Scientist: The target is a polyhydroxyalkanoic acid synthase from Myxococcota, or possibly one domain of it: MGLKHEIHHGLEPDLAKKAIDKAMEAYSARFADYNPRFEWKSDSRGELGFKAKGVTVDGSIEIVGSKILVDLDVPFLLRVFKGKAMDVIDREVKKWVEKARNGEI

The starting binder is a nanobody: EVQLVESGGGLVQAGGSLRLSCAASGSTARTVISRWYRQAPGKQRELVASIDDGGTTTYVDSVKGRFTISRDNAENTLYLQMNSLKPEDTAVYYCWDLRQGRTVQGYWGQGTQVTVSS

Here is the predicted structure of the unmutated complex.
């Protein structure tokens, strides 16, 4: 089952990408027990994944215009986890977008 | 492909000291953050200490002033100096390393036992 969030960024493409890099580092450090990974697949799209209770969750993060699109494909067995995972990713992305907007990265 | 190997654990009397080492091999990818965790019997694994690529450290309150995390980037080795050890510090200690290269990915060591006798 999928979760989708849109985050407005208002940044140039390179800076938006840098904000996402920072967010993914912070998310990965926070969720070390879930073996998180993140990799850019193109200039604007990255793939992320983590493992909870032996089950893999896959997702993507993509820059489209002035928006960042976050998509998680959460298996039914992990449905109680899905909102929390998305909330953490959403919060970290928003935080680093704001830091980027303020010239702090 | 990164392998982390902990060493330096063992049996020590309360009030004693140990220095744990975590040697990394198999990658030249940049270290973003390194950590020590521990897991006591019947407990969940907990964060003990963390050091980032700028050298900023953090500690769980129960070890502040007693434990010191450090890293030697030239030797690709993470350390935990543990002083004034207490029976409550008894646990398996794990290192964890977040690396950035082609991917952002974390790696776990296999753990080293620390036992503090009263």
């Amino acid at each position: 089952m999928g979760l989708k969030h849109e985050i407005h960024h208002g940044l140039e493409p390179d800076l938006a990408k840098k904000a996402i890099d920072k967010a993914m580092e912070a998310y990965s450090a926070r969720f070390a027990d879930y073996n998180p990974r993140f990799e850019w697949k193109s200039d604007s799209r990255g793939e992320l994944g983590f493992k909870a209770k032996g089950v893999t969750v896959d997702g993507s993060i993509e820059i489209v215009g002035s928006k960042i699109l976050v998509d998680l494909d959460v298996p039914f067995l992990l449905r109680v986890f899905k909102g929390k995972a998305m909330d953490v990713i959403d919060r970290e992305v928003k935080k680093w977008v704001e830091k980027a907007r303020n010239g702090e990265i | 492909e990164v392998q982390l190997v902990e060493s330096g654990g063992g049996l020590v009397q309360a009030g004693g000291s140990l220095r744990l080492s975590c040697a990394a091999s198999g990658s030249t990818a940049r270290t973003v953050i390194s950590r020590w965790y521990r897991q006591a019997p019947g407990k969940q694994r907990e964060l003990v200490a963390s050091i980032d690529d700028g050298g900023t450290t953090t500690y769980v309150d129960s070890v502040k002033g007693r434990f010191t995390i450090s890293r030697d980037n030239a030797e690709n080795t993470l350390y935990l100096q543990m002083n004034s050890l207490k029976p409550e510090d008894t646990a398996v200690y794990y290192c964890w390393d977040l690396r950035q290269g082609r991917t952002v990915q974390g790696y776990w060591g296999q753990g080293t036992q620390v036992t503090v006798s009263s």

Where does it sit?

Colleague: On a site made of the target's helical residues M24, E25, S28 and A29, loop residues A32, D33, N35 and P36, and strand residues R37, F38 and E39. All structures and effects here are a model's predictions, plausible but untested. Numbering is sequential along each chain, rather than by an antibody scheme.

In the binder's CDR1, R30 forms a salt bridge with target E25, V32 rests against that glutamate, and R35 hydrogen-bonds to the backbone of target A29. From CDR3, W96, L98, Q100 and V104 cover the helix and its surroundings, and V104 also pairs its backbone with that of target F38. In the framework, R45 forms a salt bridge with target D33, and W108 hydrogen-bonds to the backbone of target A32.

Scientist: Each variant is built on the best design so far, which I'll call the template. What does the mutation T31I do in CDR1?

Colleague: It is predicted to be helpful, and joins the template. Neither threonine nor isoleucine keeps a steady contact with the target, so the local contacts don't explain the gain. Elsewhere, binder R102 acquires a salt bridge with target E39, which suggests an indirect effect on how the loops sit.

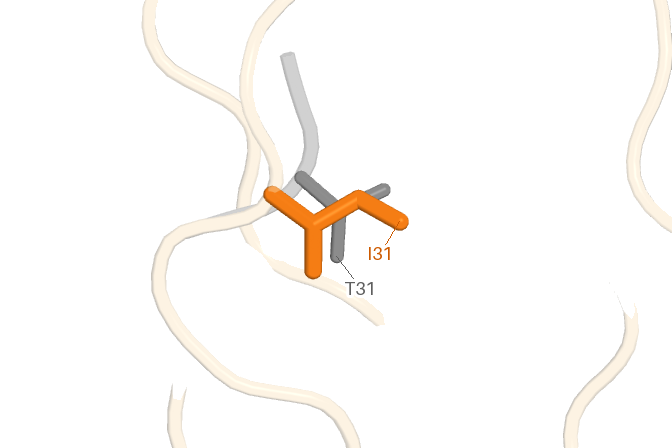
T31I, with the old side chain in gray and the new one in orange; target residues are blue in these close-ups, but none is near enough to appear here. These views use one predicted model apiece and draw its polar contacts as dashes; only those that persist from model to model count as bonds in the text.

Scientist: What about T103Y, in CDR3?

Colleague: That is predicted to be neutral, so the template keeps T103. The threonine only grazes target R37, F38 and E39, while the tyrosine lies against R37 and E39. There seems to be room for a ring along this strand, but little to gain from it.

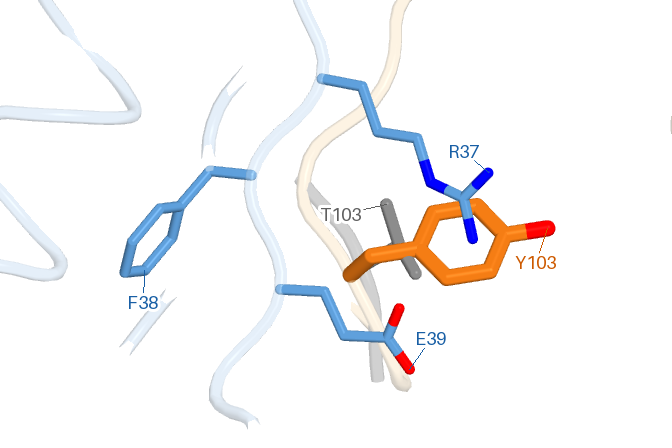
T103Y beside target R37, F38 and E39.

Scientist: And R35G together with R102Y?

Colleague: The pair is predicted to be severely harmful. In the template, binder R35 rests on target A29 and hydrogen-bonds to its backbone, while binder R102 pairs with target E39. Glycine has no side chain to reach A29, tyrosine has no positive charge, and the model no longer places the nanobody with confidence. This variant can't divide the blame between them.

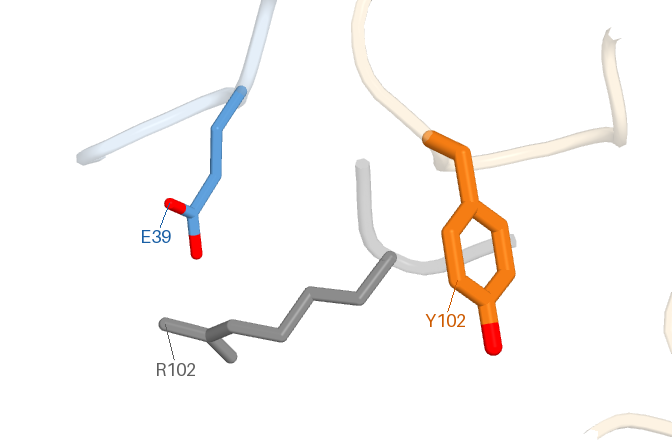
R102Y near target E39, with the variant laid onto the template's pose.

Scientist: How does R102L fare by itself?

Colleague: It is predicted to bind far more weakly. Leucine cannot replace the arginine's salt bridge with target E39, and no reliable binding arrangement emerges. With only this position changed, I infer that a positive partner for E39 matters.

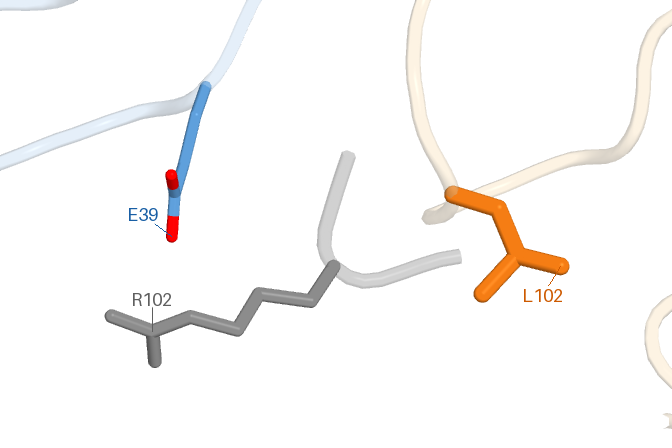
R102L near target E39, overlaid on the template's pose.

Scientist: What happens with Q105E, further along CDR3?

Colleague: The calculation strongly disfavors it. The glutamine merely brushes target P36, yet with glutamate the placement becomes uncertain. The shapes are nearly identical, so the added negative charge may suit this rather acidic site poorly, though the contacts don't establish that.

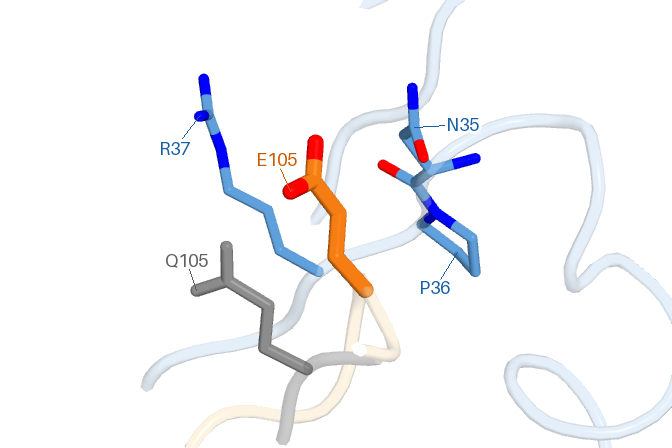
Q105E near target N35, P36 and R37, overlaid on the template's pose.

Scientist: And V104F?

Colleague: Phenylalanine is predicted to bind much worse. Like the valine, it lies against target E25 and F38 and keeps the backbone hydrogen bond with F38, and it also reaches target D21 and M24. Binder T103 settles against target E39, but binder R30 loses its salt bridge and Q100 its hydrogen bond with target E25. Perhaps the rigid ring fits awkwardly between helix and strand, despite touching more of the target.

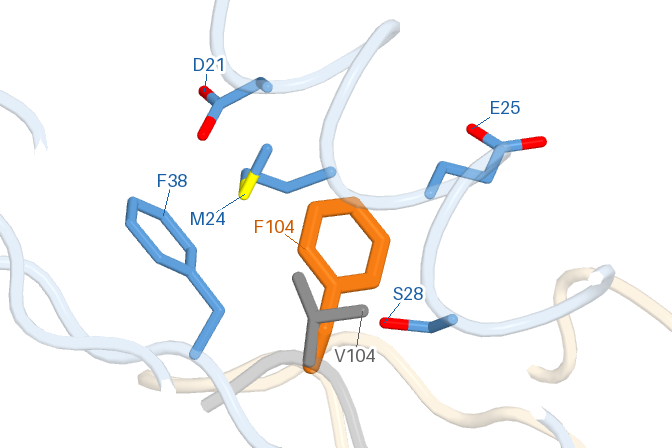
V104F among target D21, M24, E25, S28 and F38.

Scientist: What does L98F do?

Colleague: It is predicted to be highly deleterious. The binder's leucine sits against E25, S28 and A29 on the target helix, and with phenylalanine the model finds no convincing docking. Serine and alanine have small side chains that let a partner come close, so a ring may be too bulky here.

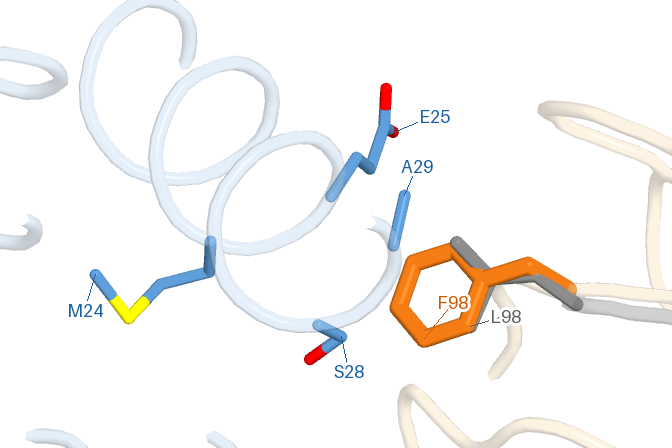
L98F beside target M24, E25, S28 and A29.

Scientist: What about G106R?

Colleague: That variant is predicted to bind much more weakly. The glycine just skims target P36, and with arginine the complex has no dependable geometry. A long, charged side chain may crowd the target's loop or disturb the binder's own CDR3.

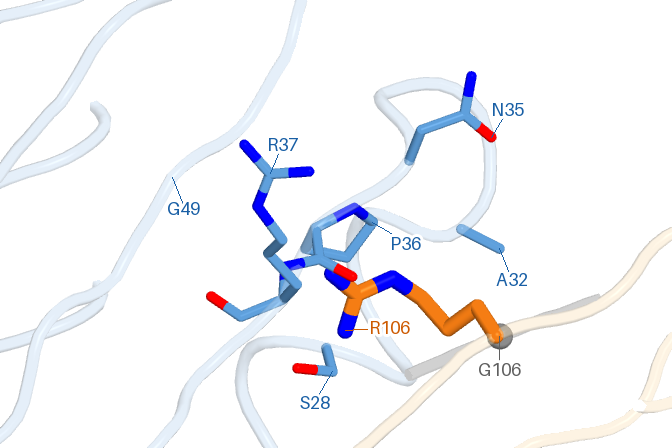
G106R near target S28, A32, N35, P36 and R37, overlaid on the template's pose.

Scientist: And L98G?

Colleague: It is heavily disfavored by the calculation. Glycine removes the side chain that covers target E25, S28 and A29, and the nanobody's position becomes unclear. Since both a larger and a smaller residue fare badly, this spot seems to want something of leucine's size and shape.

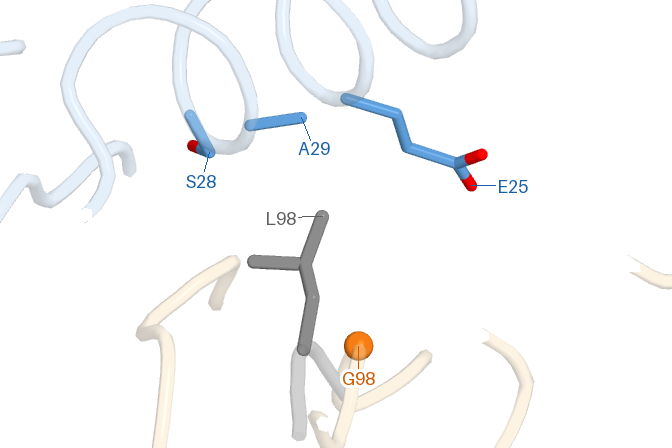
L98G beside target E25, S28 and A29.

Scientist: How does Q105F come out?

Colleague: It is predicted to bind worse. Where the glutamine lightly touches target P36, the ring leans on target R37, and neighboring binder V104 loses its contact with target E25. An aromatic ring can pair well with arginine, but here it may pull the loop away from the helix.

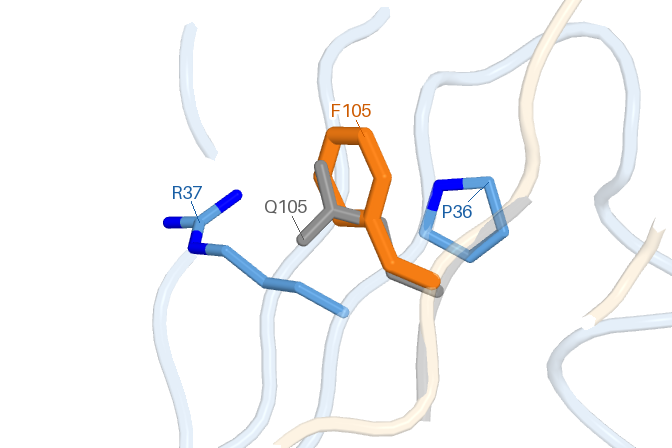
Q105F beside target P36 and R37.

Scientist: What does V104K do?

Colleague: Lysine is predicted to bind more tightly, and enters the template alongside I31. It retains the valine's contacts with target E25 and F38, including the backbone hydrogen bond, and adds salt bridges with target D21 and E25. Binder T103 now rests on target R37 and hydrogen-bonds to E39. A flexible carbon chain with a positive tip plausibly suits a spot with both nonpolar and acidic neighbors.

Binder L98 does slip off target A29, and R30 and Q100 lose their bonds to target E25. Those bonds also disappear with V104F, so their loss alone doesn't decide the outcome.

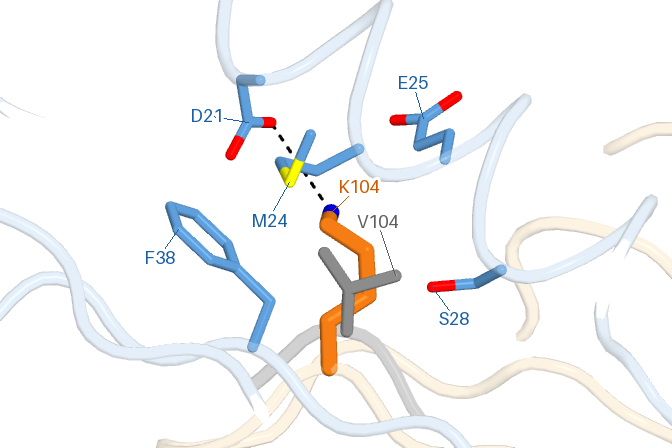
V104K among target D21, M24, E25, S28 and F38.

Scientist: What about Q100R with G106S?

Colleague: Together they are predicted to be very harmful. Binder Q100 has only a glancing contact with target D21 in this template. Arginine forms a salt bridge with target E25, but also comes close to the like charge of target K22. Serine at 106 brushes target N35 and P36, as glycine does. Binder K104 gains contact with target D21, while T103 leaves target R37. Repulsion may contribute, but this variant doesn't separate the two mutations.

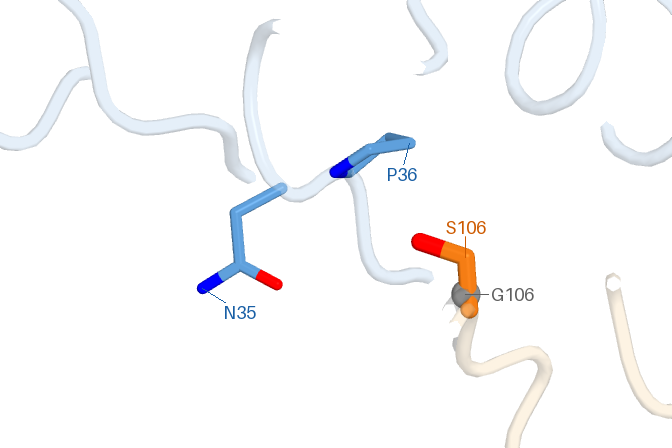
G106S beside target N35 and P36.

Scientist: And Q100R alone?

Colleague: It is predicted to bind more weakly, though the drop is smaller than for the pair. The arginine again bridges to target E25 while approaching K22, with the same changes at binder K104 and T103. Binder R102 also loses its packing and salt bridge with target E39. The new charge pair apparently costs more than it brings. The comparison also suggests that G106S adds to the harm in this background, for reasons the contacts don't reveal.

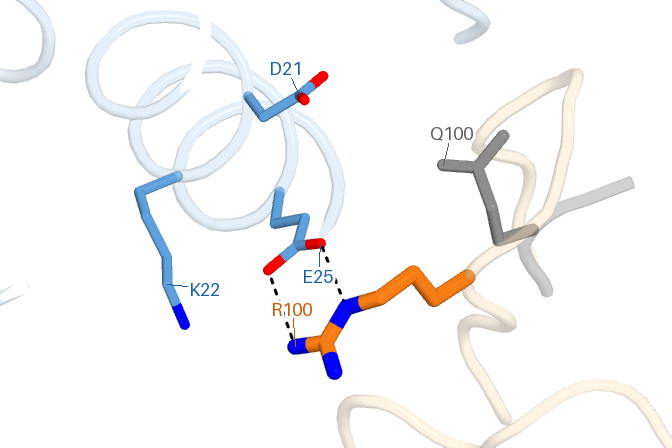
Q100R near target D21, K22 and E25.

Scientist: How do V32K and Q105V do together?

Colleague: The calculation disfavors them. Lysine at 32 keeps the valine's contact with target E25, but puts another positive charge near target K22. At 105, a faint contact with target N35 and P36 becomes an equally faint one with P36 and R37. Binder K104 gains a hydrogen bond involving the backbone with target S28, but R102 no longer lies against target E39, and T103 loses its hold on R37 and E39. Either mutation could be responsible.

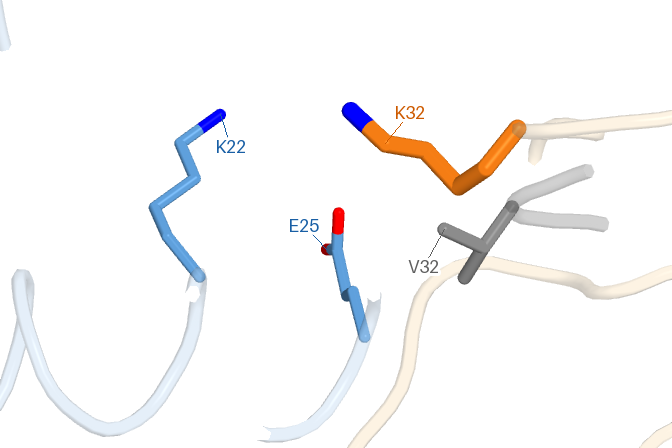
V32K near target K22 and E25.

Scientist: And Q100R with G106N?

Colleague: That combination is predicted to bind far worse. Binder R100 again sits between attraction to target E25 and repulsion from K22. Asparagine at 106 presses against target P36, which glycine only skims. Binder R102 gains hydrogen bonds to the backbone of target W40, and K104 meets target D21, but T103 loses its contacts with target R37 and E39. The drop exceeds that of Q100R alone, so the asparagine probably adds a cost, perhaps by shifting CDR3 along the strand.

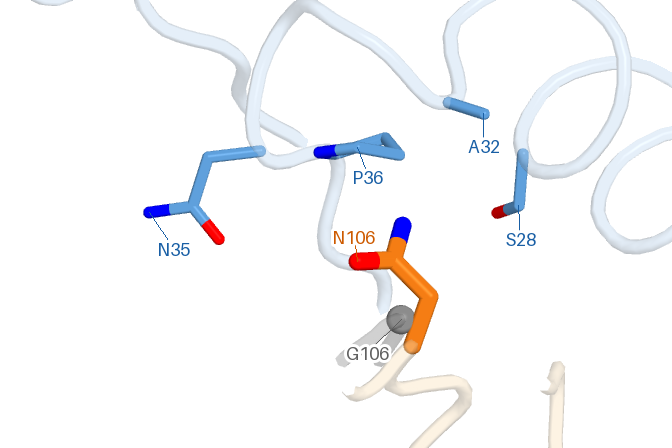
G106N near target S28, A32, N35 and P36.

Scientist: What about K104L with G106S?

Colleague: This variant is predicted to bind better, and becomes the template. Leucine gives up the lysine's salt bridges with target D21 and E25, but stays against E25 and F38, keeps the backbone hydrogen bond and reaches target M24. Binder R30 regains its salt bridge with target E25, while T103 loses contact with target R37. Serine at 106 lightly touches target A32 as well as N35 and P36.

Leucine may fill the nonpolar space by M24 and F38 without a ring's bulk. Neither mutation appears alone on this template, though, so the credit belongs to the pair.

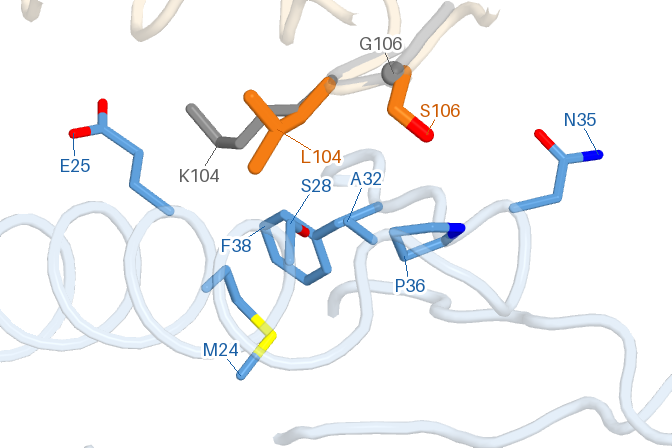
K104L and G106S among target M24, E25, S28, A32, N35, P36 and F38.

Scientist: And S106K?

Colleague: It is predicted to be strongly deleterious, and the template keeps S106. The serine just reaches target A32, N35 and P36, whereas with lysine the model cannot settle on a trustworthy complex. As with arginine, a long, positive side chain seems ill suited to this spot.

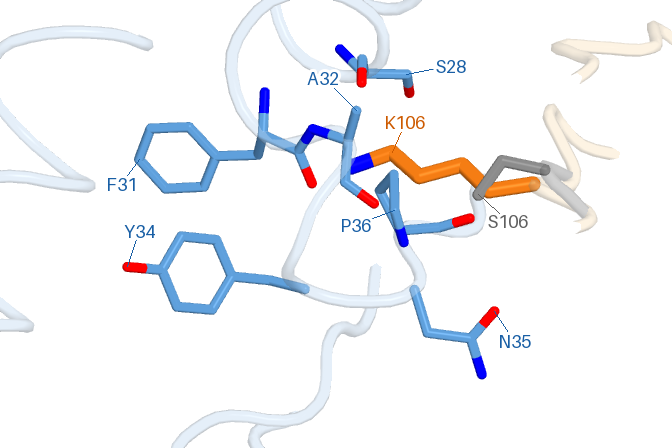
S106K near target S28, F31, A32, Y34, N35 and P36, overlaid on the template's pose.

Scientist: Which design comes out best overall?

Colleague: The one carrying T31I, V104L and G106S. It is predicted to bind far better than the starting nanobody, and its modelled interface is confident. Its sequence is: EVQLVESGGGLVQAGGSLRLSCAASGSTARIVISRWYRQAPGKQRELVASIDDGGTTTYVDSVKGRFTISRDNAENTLYLQMNSLKPEDTAVYYCWDLRQGRTLQSYWGQGTQVTVSS

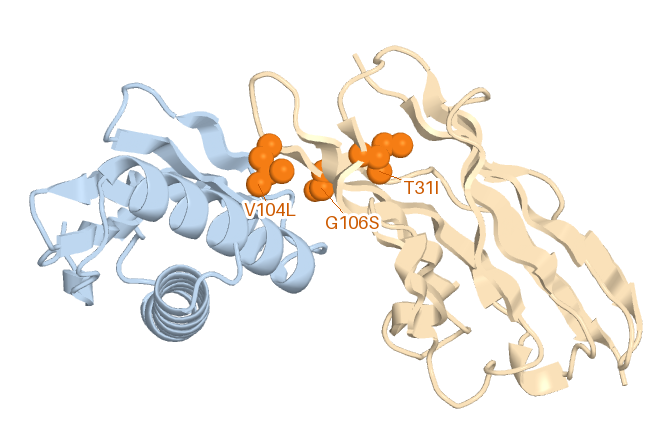
The final complex, with the target in pale blue, the binder in pale orange and the side chains that differ from the start as orange spheres.

Scientist: So what does this target want from a binder?

Colleague: The predictions favor a snug nonpolar center with well-placed positive charges around it. Binder L98 covers target E25 and S28, and neither glycine nor phenylalanine replaces it. Position 104 pairs its backbone with target F38 and prefers an aliphatic chain longer than valine: lysine reaching the acids, or leucine reaching M24 in the company of S106. Binder R102 supplies the positive partner for target E39, supported by T103, and isoleucine is favored at 31 despite making no steady contact.

Binder R30 and R45 pair with target E25 and D33, R35 and W108 hydrogen-bond to the target backbone, and V32 and W96 add packing, although none of these is varied on its own.

The predictions argue against rings at binder positions 98, 104 and 105, glutamate at 105, long positive side chains at 106, and extra positive charge near target K22, most clearly at 100. Added contacts alone are a poor guide, since several variants gain them and are still predicted to bind worse.